The target is a DUF3567 domain-containing protein from the pseudomallei group.

Target sequence: MQMIYNSPNYCVVEFPPQDGHHAMNSGGYEIVDKNAQREIFIDGELAARFREHVKQLIQAEPTLDEVDEFLGQFDSLMTQPVVLH

Starting binder: SEAELIRRLIEIARRYRREWEEFAREFREADAGDGDPETEERILAILRARLERRLFRQIAEEIAFFLQ

Backbone model:
């Protein structure tokens, strides 16, 4: 697992495809809204779309504010952590 | 053999522990002096729980493959 983005407002962590007896997959991403203390884990097709949008965003040489704005689009998909300690 | 399965499960668990320890160190170093420690520990708890769910899934898959 690797932190691929960290700002005062958001954190994104990449989880690589699992080892073992399964075919390789694209892995997944945990997107955390630090202020709301909410998160979403995305994998499969949604993770592939996320990677595509991130590639396009990076090509535009974004500021931290622009990356945070992009990640904020996921806020409506996030849930409150029910069992966190 | 069962001995081989057990050895493989132990290795998997040790690898996940090392991965977590390294990630948590890097995370705390990146946020040192600038974050709210309570918020940082909550985020680490979320990420640790995610990694642990992946560990348990991999363990279950190894056991299922052994039994087939």
């Amino acid at each position: 697992m690797q932190m691929i983005y960290n700002s005062p407002n958001y954190c994104v962590v990449e989880f690589p495809p699992q080892d073992g007896h399964h075919a390789m997959n694209s892995g997944g991403y945990e997107i955390v809204d630090k202020n709301a203390q909410r998160e979403i884990f995305i994998d499969g097709e949604l993770a592939a779309r996320f990677r595509e949008h991130v590639k396009q965003l990076i090509q535009a040489e974004p500021t931290l504010d622009e990356v945070d704005e992009f990640l904020g689009q996921f806020d409506s998909l996030m849930t409150q952590p029910v069992v966190l300690h | 053999s069962e001995a081989e399965l057990i050895r493989r499960l132990i290795e998997i668990a040790r690898r996940y522990r090392r991965e977590w320890e390294e990630f948590a160190r890097e995370f705390r170093e990146a946020d040192a002096g600038d974050g709210d420690p309570e918020t940082e520990e909550r985020i680490l708890a979320i990420l640790r729980a995610r990694l642990e769910r992946r560990l348990f899934r991999q363990i279950a898959e190894e056991i299922a493959f052994f039994l087939q």

All structures and outcomes here are computed, not measured by experiment.

What is the binding outcome of p.Ala45Thr in the binder? No meaningful shift is predicted. Neither alanine nor threonine at this spot in the second helix keeps a steady contact with the target. The starting design remains the template, meaning the best design so far, on which each mutant is built and against which it is judged.

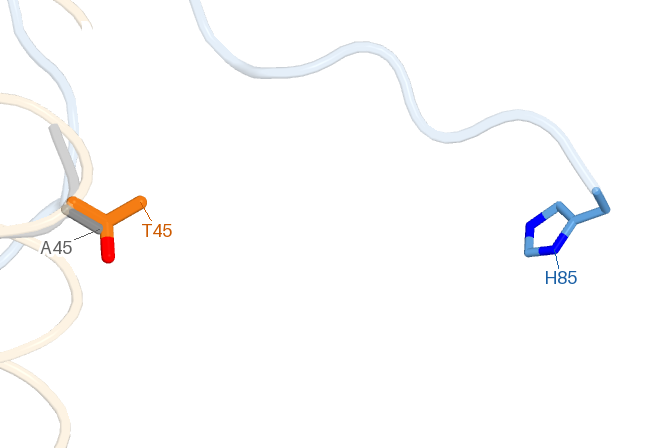
The p.Ala45Thr change with target His85, showing the old side chain in gray, the new one in orange and the target in blue. Each close-up shows one of several predicted models, with close polar atoms joined by dashes; the text follows the consensus of the predictions, so the two can differ.

Is the p.Arg57Pro mutant worth synthesizing for tighter binding? Probably not; predicted binding looks unchanged. Arginine in the second helix only grazes target Gln18, and proline only grazes target Asn25. Proline usually strains a helix, and binder Glu62 loses its hydrogen bond to target His21, yet no clear cost shows.

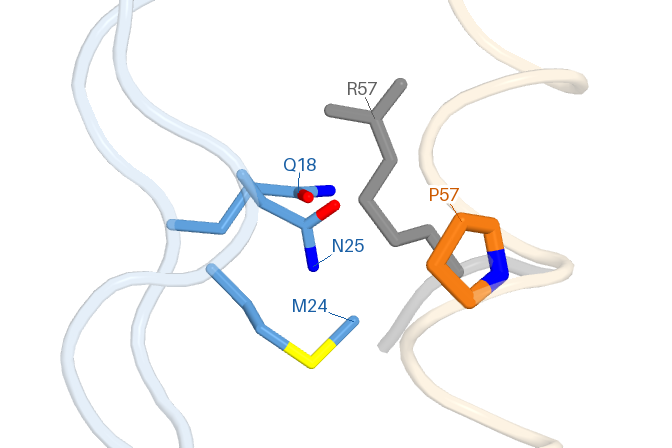
The p.Arg57Pro change with target Gln18, Met24 and Asn25.

Is p.Arg54Leu favourable or unfavourable for binding? Strongly unfavourable, in the prediction. This second-helix arginine rests against target Phe15 and Gln18, hydrogen-bonds to the backbone of target Pro16, and bonds to Gln18 through its own backbone. Leucine cannot make side-chain hydrogen bonds, but the mutant cannot be placed reliably on the target, so the cause stays open.

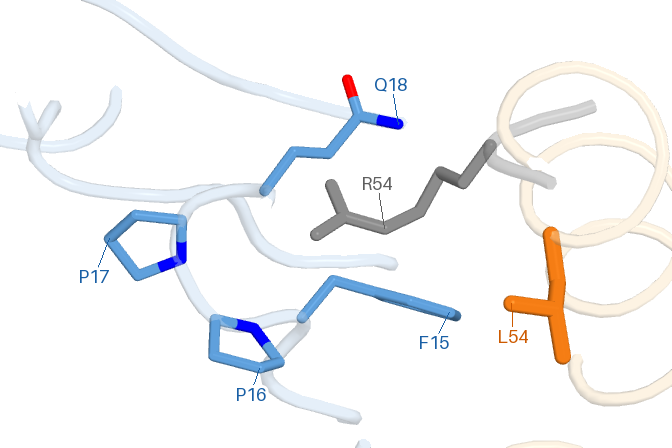
The p.Arg54Leu change, laid onto the template's pose, with target Phe15, Pro16 and Gln18.

Should p.Phe65Leu be considered a downgrade from the template? No, it is modelled as essentially a lateral move. Near the end of the second helix, phenylalanine leans on target His21, while leucine finds no lasting partner. The bond from binder Glu62 to His21 also goes, suggesting that this edge of the interface contributes little.

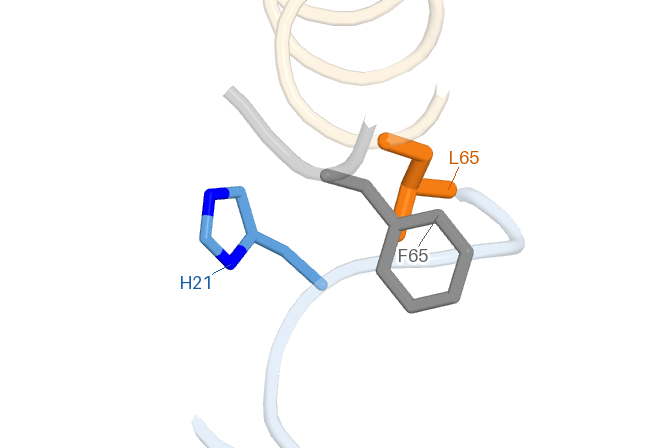
The p.Phe65Leu change with target His21.

What does p.Asp34Gln do to binding? It gives a predicted improvement and becomes the template. Position 34 lies in the loop between the binder's helices, and neither residue holds a steady target contact, so local contacts do not explain the gain. Elsewhere, binder Arg50 adds a salt bridge to target Glu39, which may contribute.

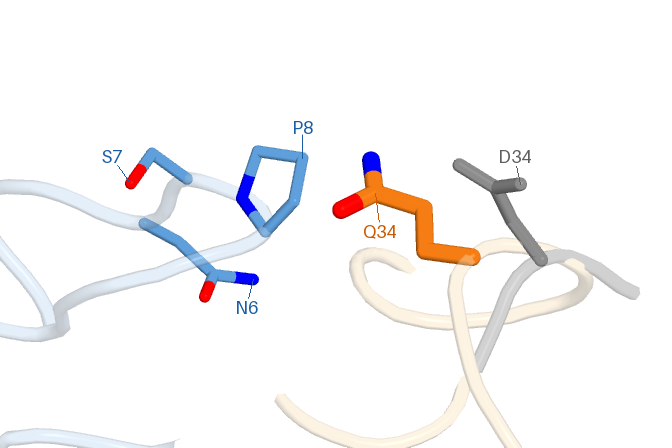
The p.Asp34Gln change with target Asn6, Ser7 and Pro8.

Is a mutant with p.Ala30Leu and p.Leu51Val worth making? No, it is expected to bind worse. In the first helix, Leu30 settles against target Met3, which alanine hardly reaches. In the second, Val51 keeps leucine's partners, target Met1 and Phe15. Binder Arg15 gains a salt bridge to target Asp19, while binder Glu19 lets go of Met1. Valine's smaller size and weaker helix preference could matter, but neither change is tested alone.

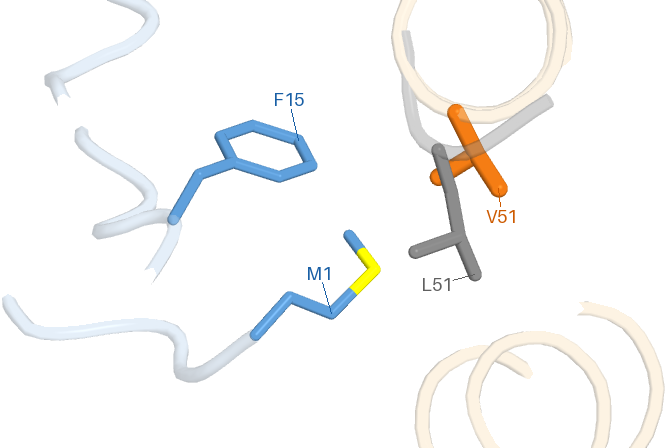
The p.Leu51Val change with target Met1 and Phe15.

Are p.Gln34Gly, p.Leu51Glu and p.Arg54Gln together favourable or unfavourable? They are computed to be unfavourable. Gly34, like glutamine, has no firm partner. Glu51 puts a charge against the hydrophobic target residues Met1 and Phe15, plausibly a poor match. Gln54 keeps the backbone bond to target Gln18 but gives up arginine's other contacts. Binder Tyr16 and Glu19 also release target Gln18 and Met1, respectively, so the blame may be shared.

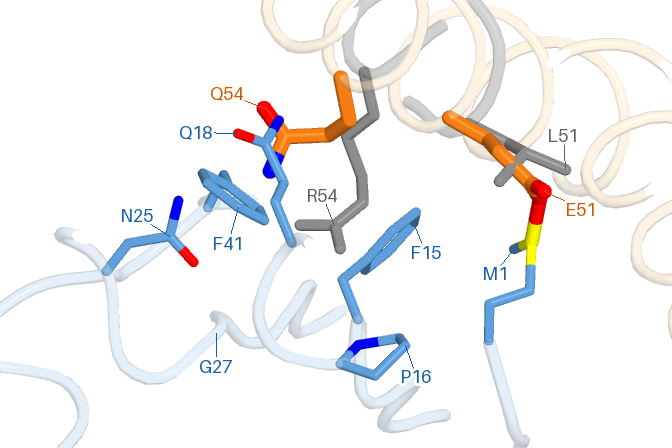
The p.Arg54Gln and p.Leu51Glu changes with target Met1, Phe15, Pro16 and Gln18.

Does p.Arg50His count as a downgrade? Yes, a large predicted one, with no dependable placement on the target. From the middle of the second helix, Arg50 lies against target Phe15 and Phe41 and forms salt bridges with target Glu30 and Glu39. Histidine is shorter and mostly uncharged, so it probably cannot serve this mixed aromatic and acidic patch.

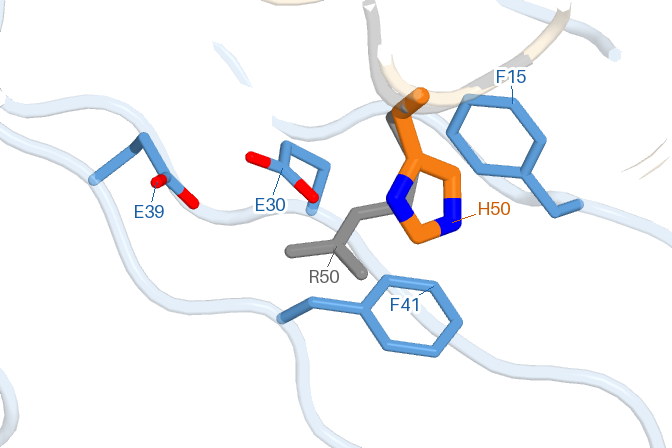
The p.Arg50His change with target Phe15, Glu30, Glu39 and Phe41.

What is the outcome of combining p.Ile43Thr, p.Leu51His and p.Glu52Leu? A predicted improvement, and all three second-helix changes enter the template. Thr43 only brushes target Lys34, where isoleucine sits firmly; His51 keeps target Met1 but loses Phe15; and position 52 stays out of contact. The new contacts are elsewhere, with binder Phe27, Ala30 and Thr39 meeting target Cys11, Met3 and Lys34, respectively. The binder may seat itself better, though no single change can take the credit.

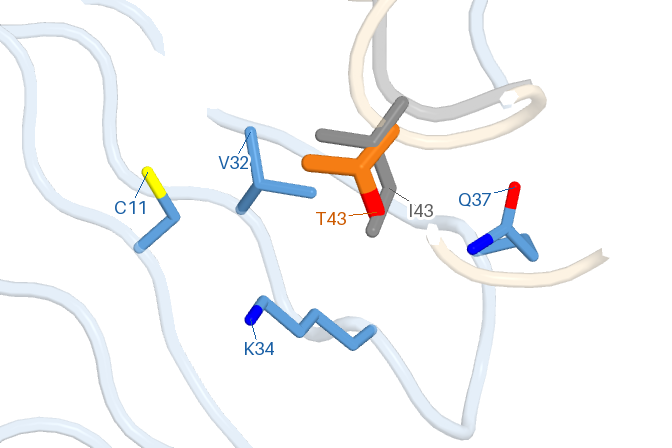
The p.Ile43Thr change with target Cys11, Val32, Lys34 and Gln37.

Would p.Arg57Gln with p.Phe65Glu repay synthesis? Probably not; modelled binding is about the same. Position 57 trades contact with target Met24 for a faint touch on target Gln18, and Glu65 scarcely reaches target His21. Both original contacts appear dispensable.

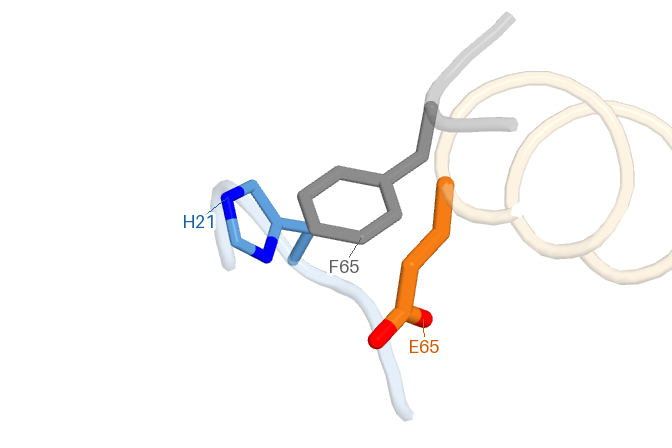
The p.Phe65Glu change with target His21.

Is the set p.Gln34Thr, p.Arg42Ser and p.Phe65Leu favourable or unfavourable? Neither; the prediction looks neutral. Early in the second helix, Ser42 hydrogen-bonds to target Gln37 where arginine lies against it, perhaps an even trade. Thr34 drops a marginal contact with target Pro8, and Leu65 again leaves target His21. The template stays as it is.

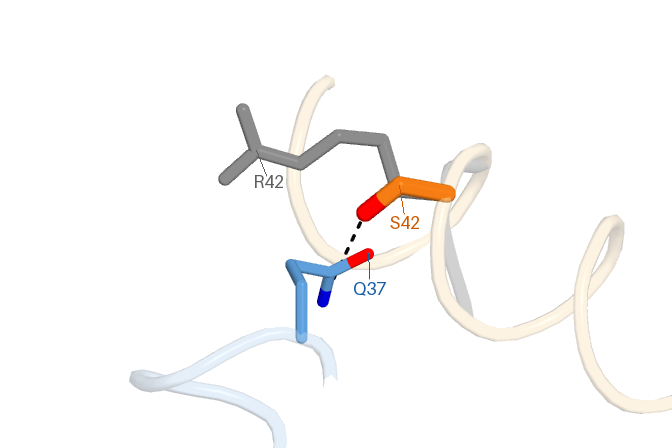
The p.Arg42Ser change with target Gln37.

Is a mutant carrying p.Phe23Leu, p.Ala45Val and p.Phe65Ile a downgrade? Yes, a severe one by computation, and no reliable complex emerges. Phe23, in the first helix, covers a hydrophobic patch of target Met1, Met3 and Val13. Because positions 45 and 65 tolerate other changes, losing this broad ring is the likeliest cause, although the mutant does not isolate it.

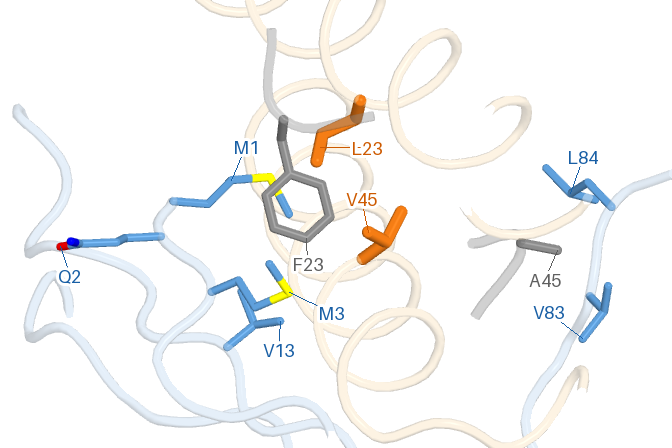
The p.Phe23Leu and p.Ala45Val changes, laid onto the template's pose, with target Met1, Met3, Val13 and Val83.

How does p.Gly35Asn affect binding? It brings a predicted improvement and is carried forward. The loop glycine has no side chain to offer, whereas asparagine nestles against target Pro8 and hydrogen-bonds to both the Pro8 backbone and target Lys34. An amide can donate and accept hydrogen bonds, which likely helps fasten the loop. Binder Gln34 and Leu47 also pick up target Ser7 and Val32, respectively.

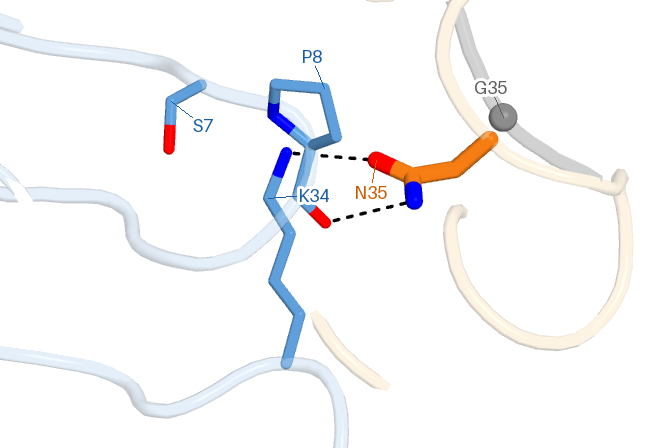
The p.Gly35Asn change with target Ser7, Pro8 and Lys34.

Is p.Gln58Leu worth making for a tighter complex? Probably not; computed binding holds level. Glutamine in the second helix hydrogen-bonds to the backbone of target Asp19, while leucine merely skims that loop. Binder Asp31 also loses its bond to target Asn6, so neither bond seems essential.

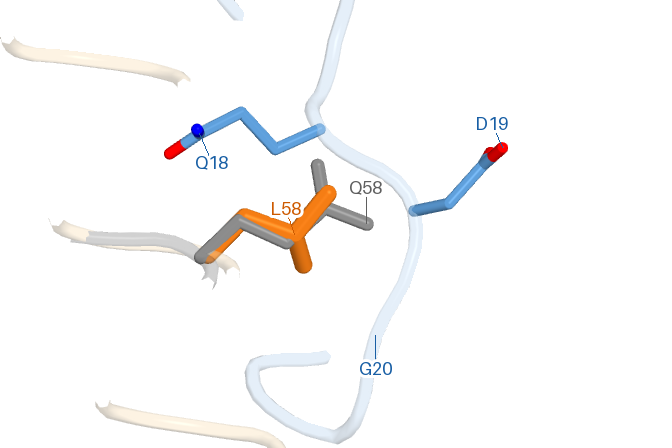
The p.Gln58Leu change with target Gln18, Asp19 and Gly20.

Does p.Thr43Phe work for or against binding? Heavily against, the prediction says. Threonine sits against target Lys34, and phenylalanine reaches target Val32 and Gln37 as well. However, binder Phe27, Asp31 and Gln34 lose their respective contacts with target Met3, Asn6 and Ser7, although Gln34 gains a bond to target Lys34. The ring may act as a wedge, touching more locally while displacing its neighbours.

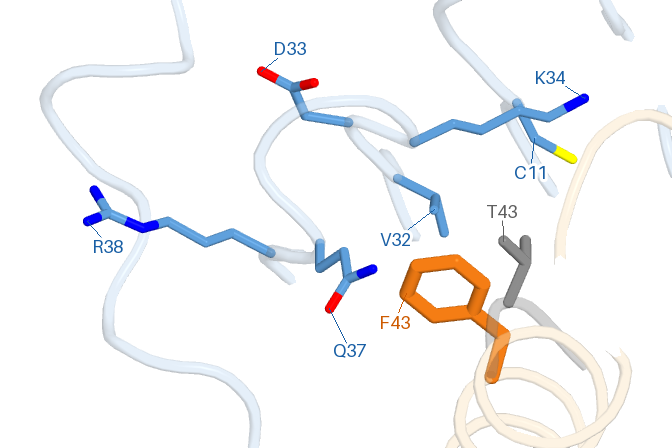
The p.Thr43Phe change with target Cys11, Val32, Lys34 and Gln37.

Should p.Arg8Thr, p.Arg50Leu and p.Glu61Gln together be called a downgrade? Yes, a large drop is predicted. Thr8 in the first helix and Gln61 in the second loosen peripheral contacts with target His21 and His22. Leu50 still touches target Glu30 but forfeits the salt bridges and the contacts with target Phe15 and Phe41, and binder Arg54 loses its backbone bond to target Gln18. Given the p.Arg50His result, position 50 is the main suspect.

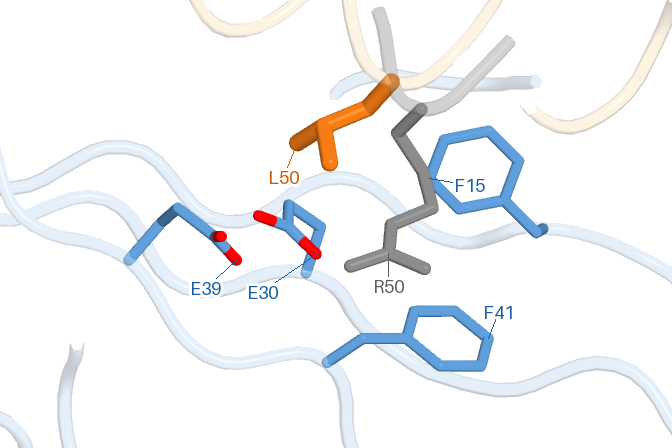
The p.Arg50Leu change with target Phe15, Glu30, Glu39 and Phe41.

What comes of pairing p.Leu47Ile with p.Arg54Ile? An improvement in modelled binding, and the pair joins the template. Ile54 loses the bond to target Pro16 but retains Phe15 and Gln18 and adds target Phe41, a sensible setting for a hydrophobic side chain. Ile47, in the same helix, keeps target Val13 while leaving Glu30 and Val32. Binder Thr43 now meets Val32, and binder His51 reaches Phe15. Hydrophobicity alone cannot be the explanation, since leucine at 54 fares so badly in the starting design; shape, the partner change or the newer template may make the difference.

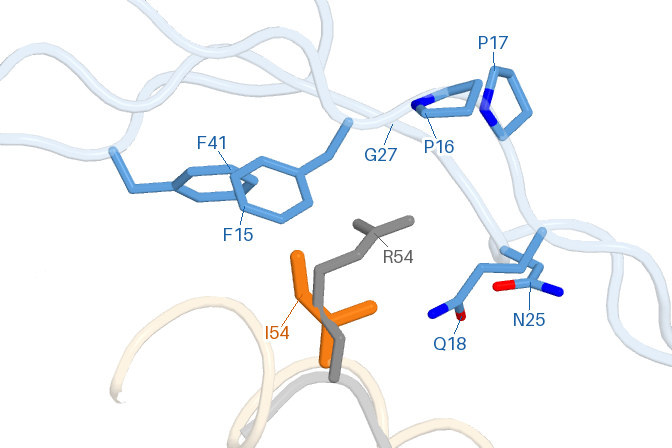
The p.Arg54Ile change with target Phe15, Pro16, Gln18 and Phe41.

Does p.Thr43His with p.Phe65Leu merit synthesis? No, it is expected to bind far worse. His43 keeps target Lys34 but loses Val32, and the binder's loop slips: Gln34 leaves target Ser7 and Pro8, and Asn35 loses its bond to Pro8. Leu65 touches target His21 and His22 and is neutral in earlier mutants, which points again to a ring at 43 as the problem.

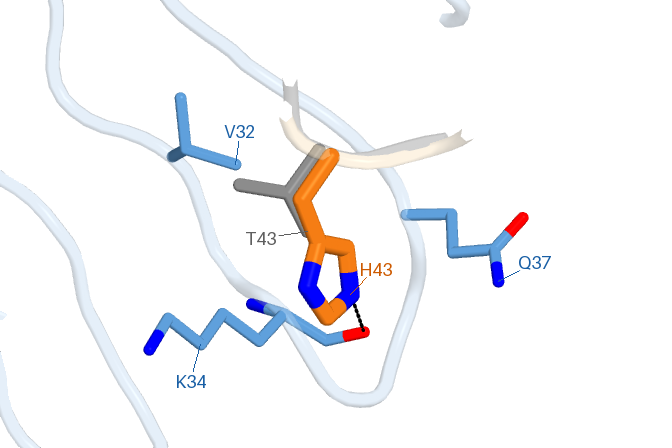
The p.Thr43His change with target Val32, Lys34 and Gln37.

Are p.Ile46Phe, p.Arg50Lys and p.Glu62Asp jointly favourable or unfavourable? These second-helix changes are predicted to be unfavourable. Phe46 keeps target Val32, Gln37 and Glu39 but loses Pro81, and Asp62 gives up only glancing contacts with target Gly20 and His21. Lys50 still lies on target Phe15 and Phe41 yet bridges to neither Glu30 nor Glu39. Positive charge alone may not replace arginine's broad, forked tip, though the other changes could contribute.

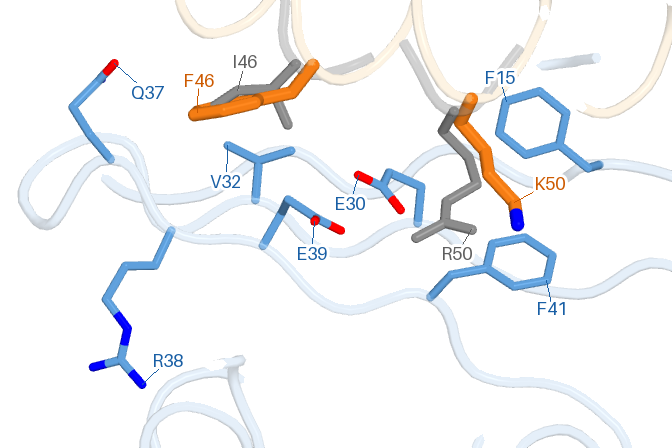
The p.Ile46Phe and p.Arg50Lys changes with target Phe15, Glu30, Val32, Glu39 and Phe41.

The best design overall carries p.Asp34Gln, p.Gly35Asn, p.Ile43Thr, p.Leu47Ile, p.Leu51His, p.Glu52Leu and p.Arg54Ile. It is predicted to bind far better than the starting binder, with a confidently modelled interface.

Final binder: SEAELIRRLIEIARRYRREWEEFAREFREADAGQNDPETEERTLAIIRARHLRILFRQIAEEIAFFLQ

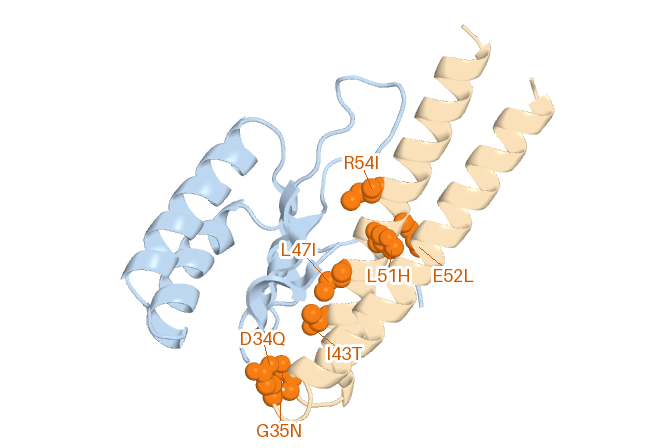
The final complex, with the target in pale blue, the binder in pale orange and side chains that differ from the start as orange spheres.

So what does this target want from a binder? Above all, the predictions favour arginine at binder position 50, where it spans target Phe15 and Phe41 and pairs with Glu30 and Glu39. Every mutant that replaces it falls behind. The target's strands also seem to want hydrophobic cover: binder Phe23 over target Met1, Met3 and Val13, binder Ile46 on target Val32, and binder Ile47 and Ile54, favoured as a pair, on target Val13 and the two phenylalanines. Histidine fits at binder position 51, whereas valine and glutamate appear only in poorer mutants, though none is tested alone.

In the binder's loop, the predictions favour neutral amides, with Gln34 and Asn35 each helping as a single change and ending up beside target Pro8. Nearby, binder position 43 suits a compact residue such as threonine. Binder positions 42, 45, 57, 58 and 65 each accept at least one substitution with little predicted effect. The changes to avoid are a ring at 43, the loss of Arg50 and probably of Phe23, and any assumption that leucine can stand in for isoleucine at 54.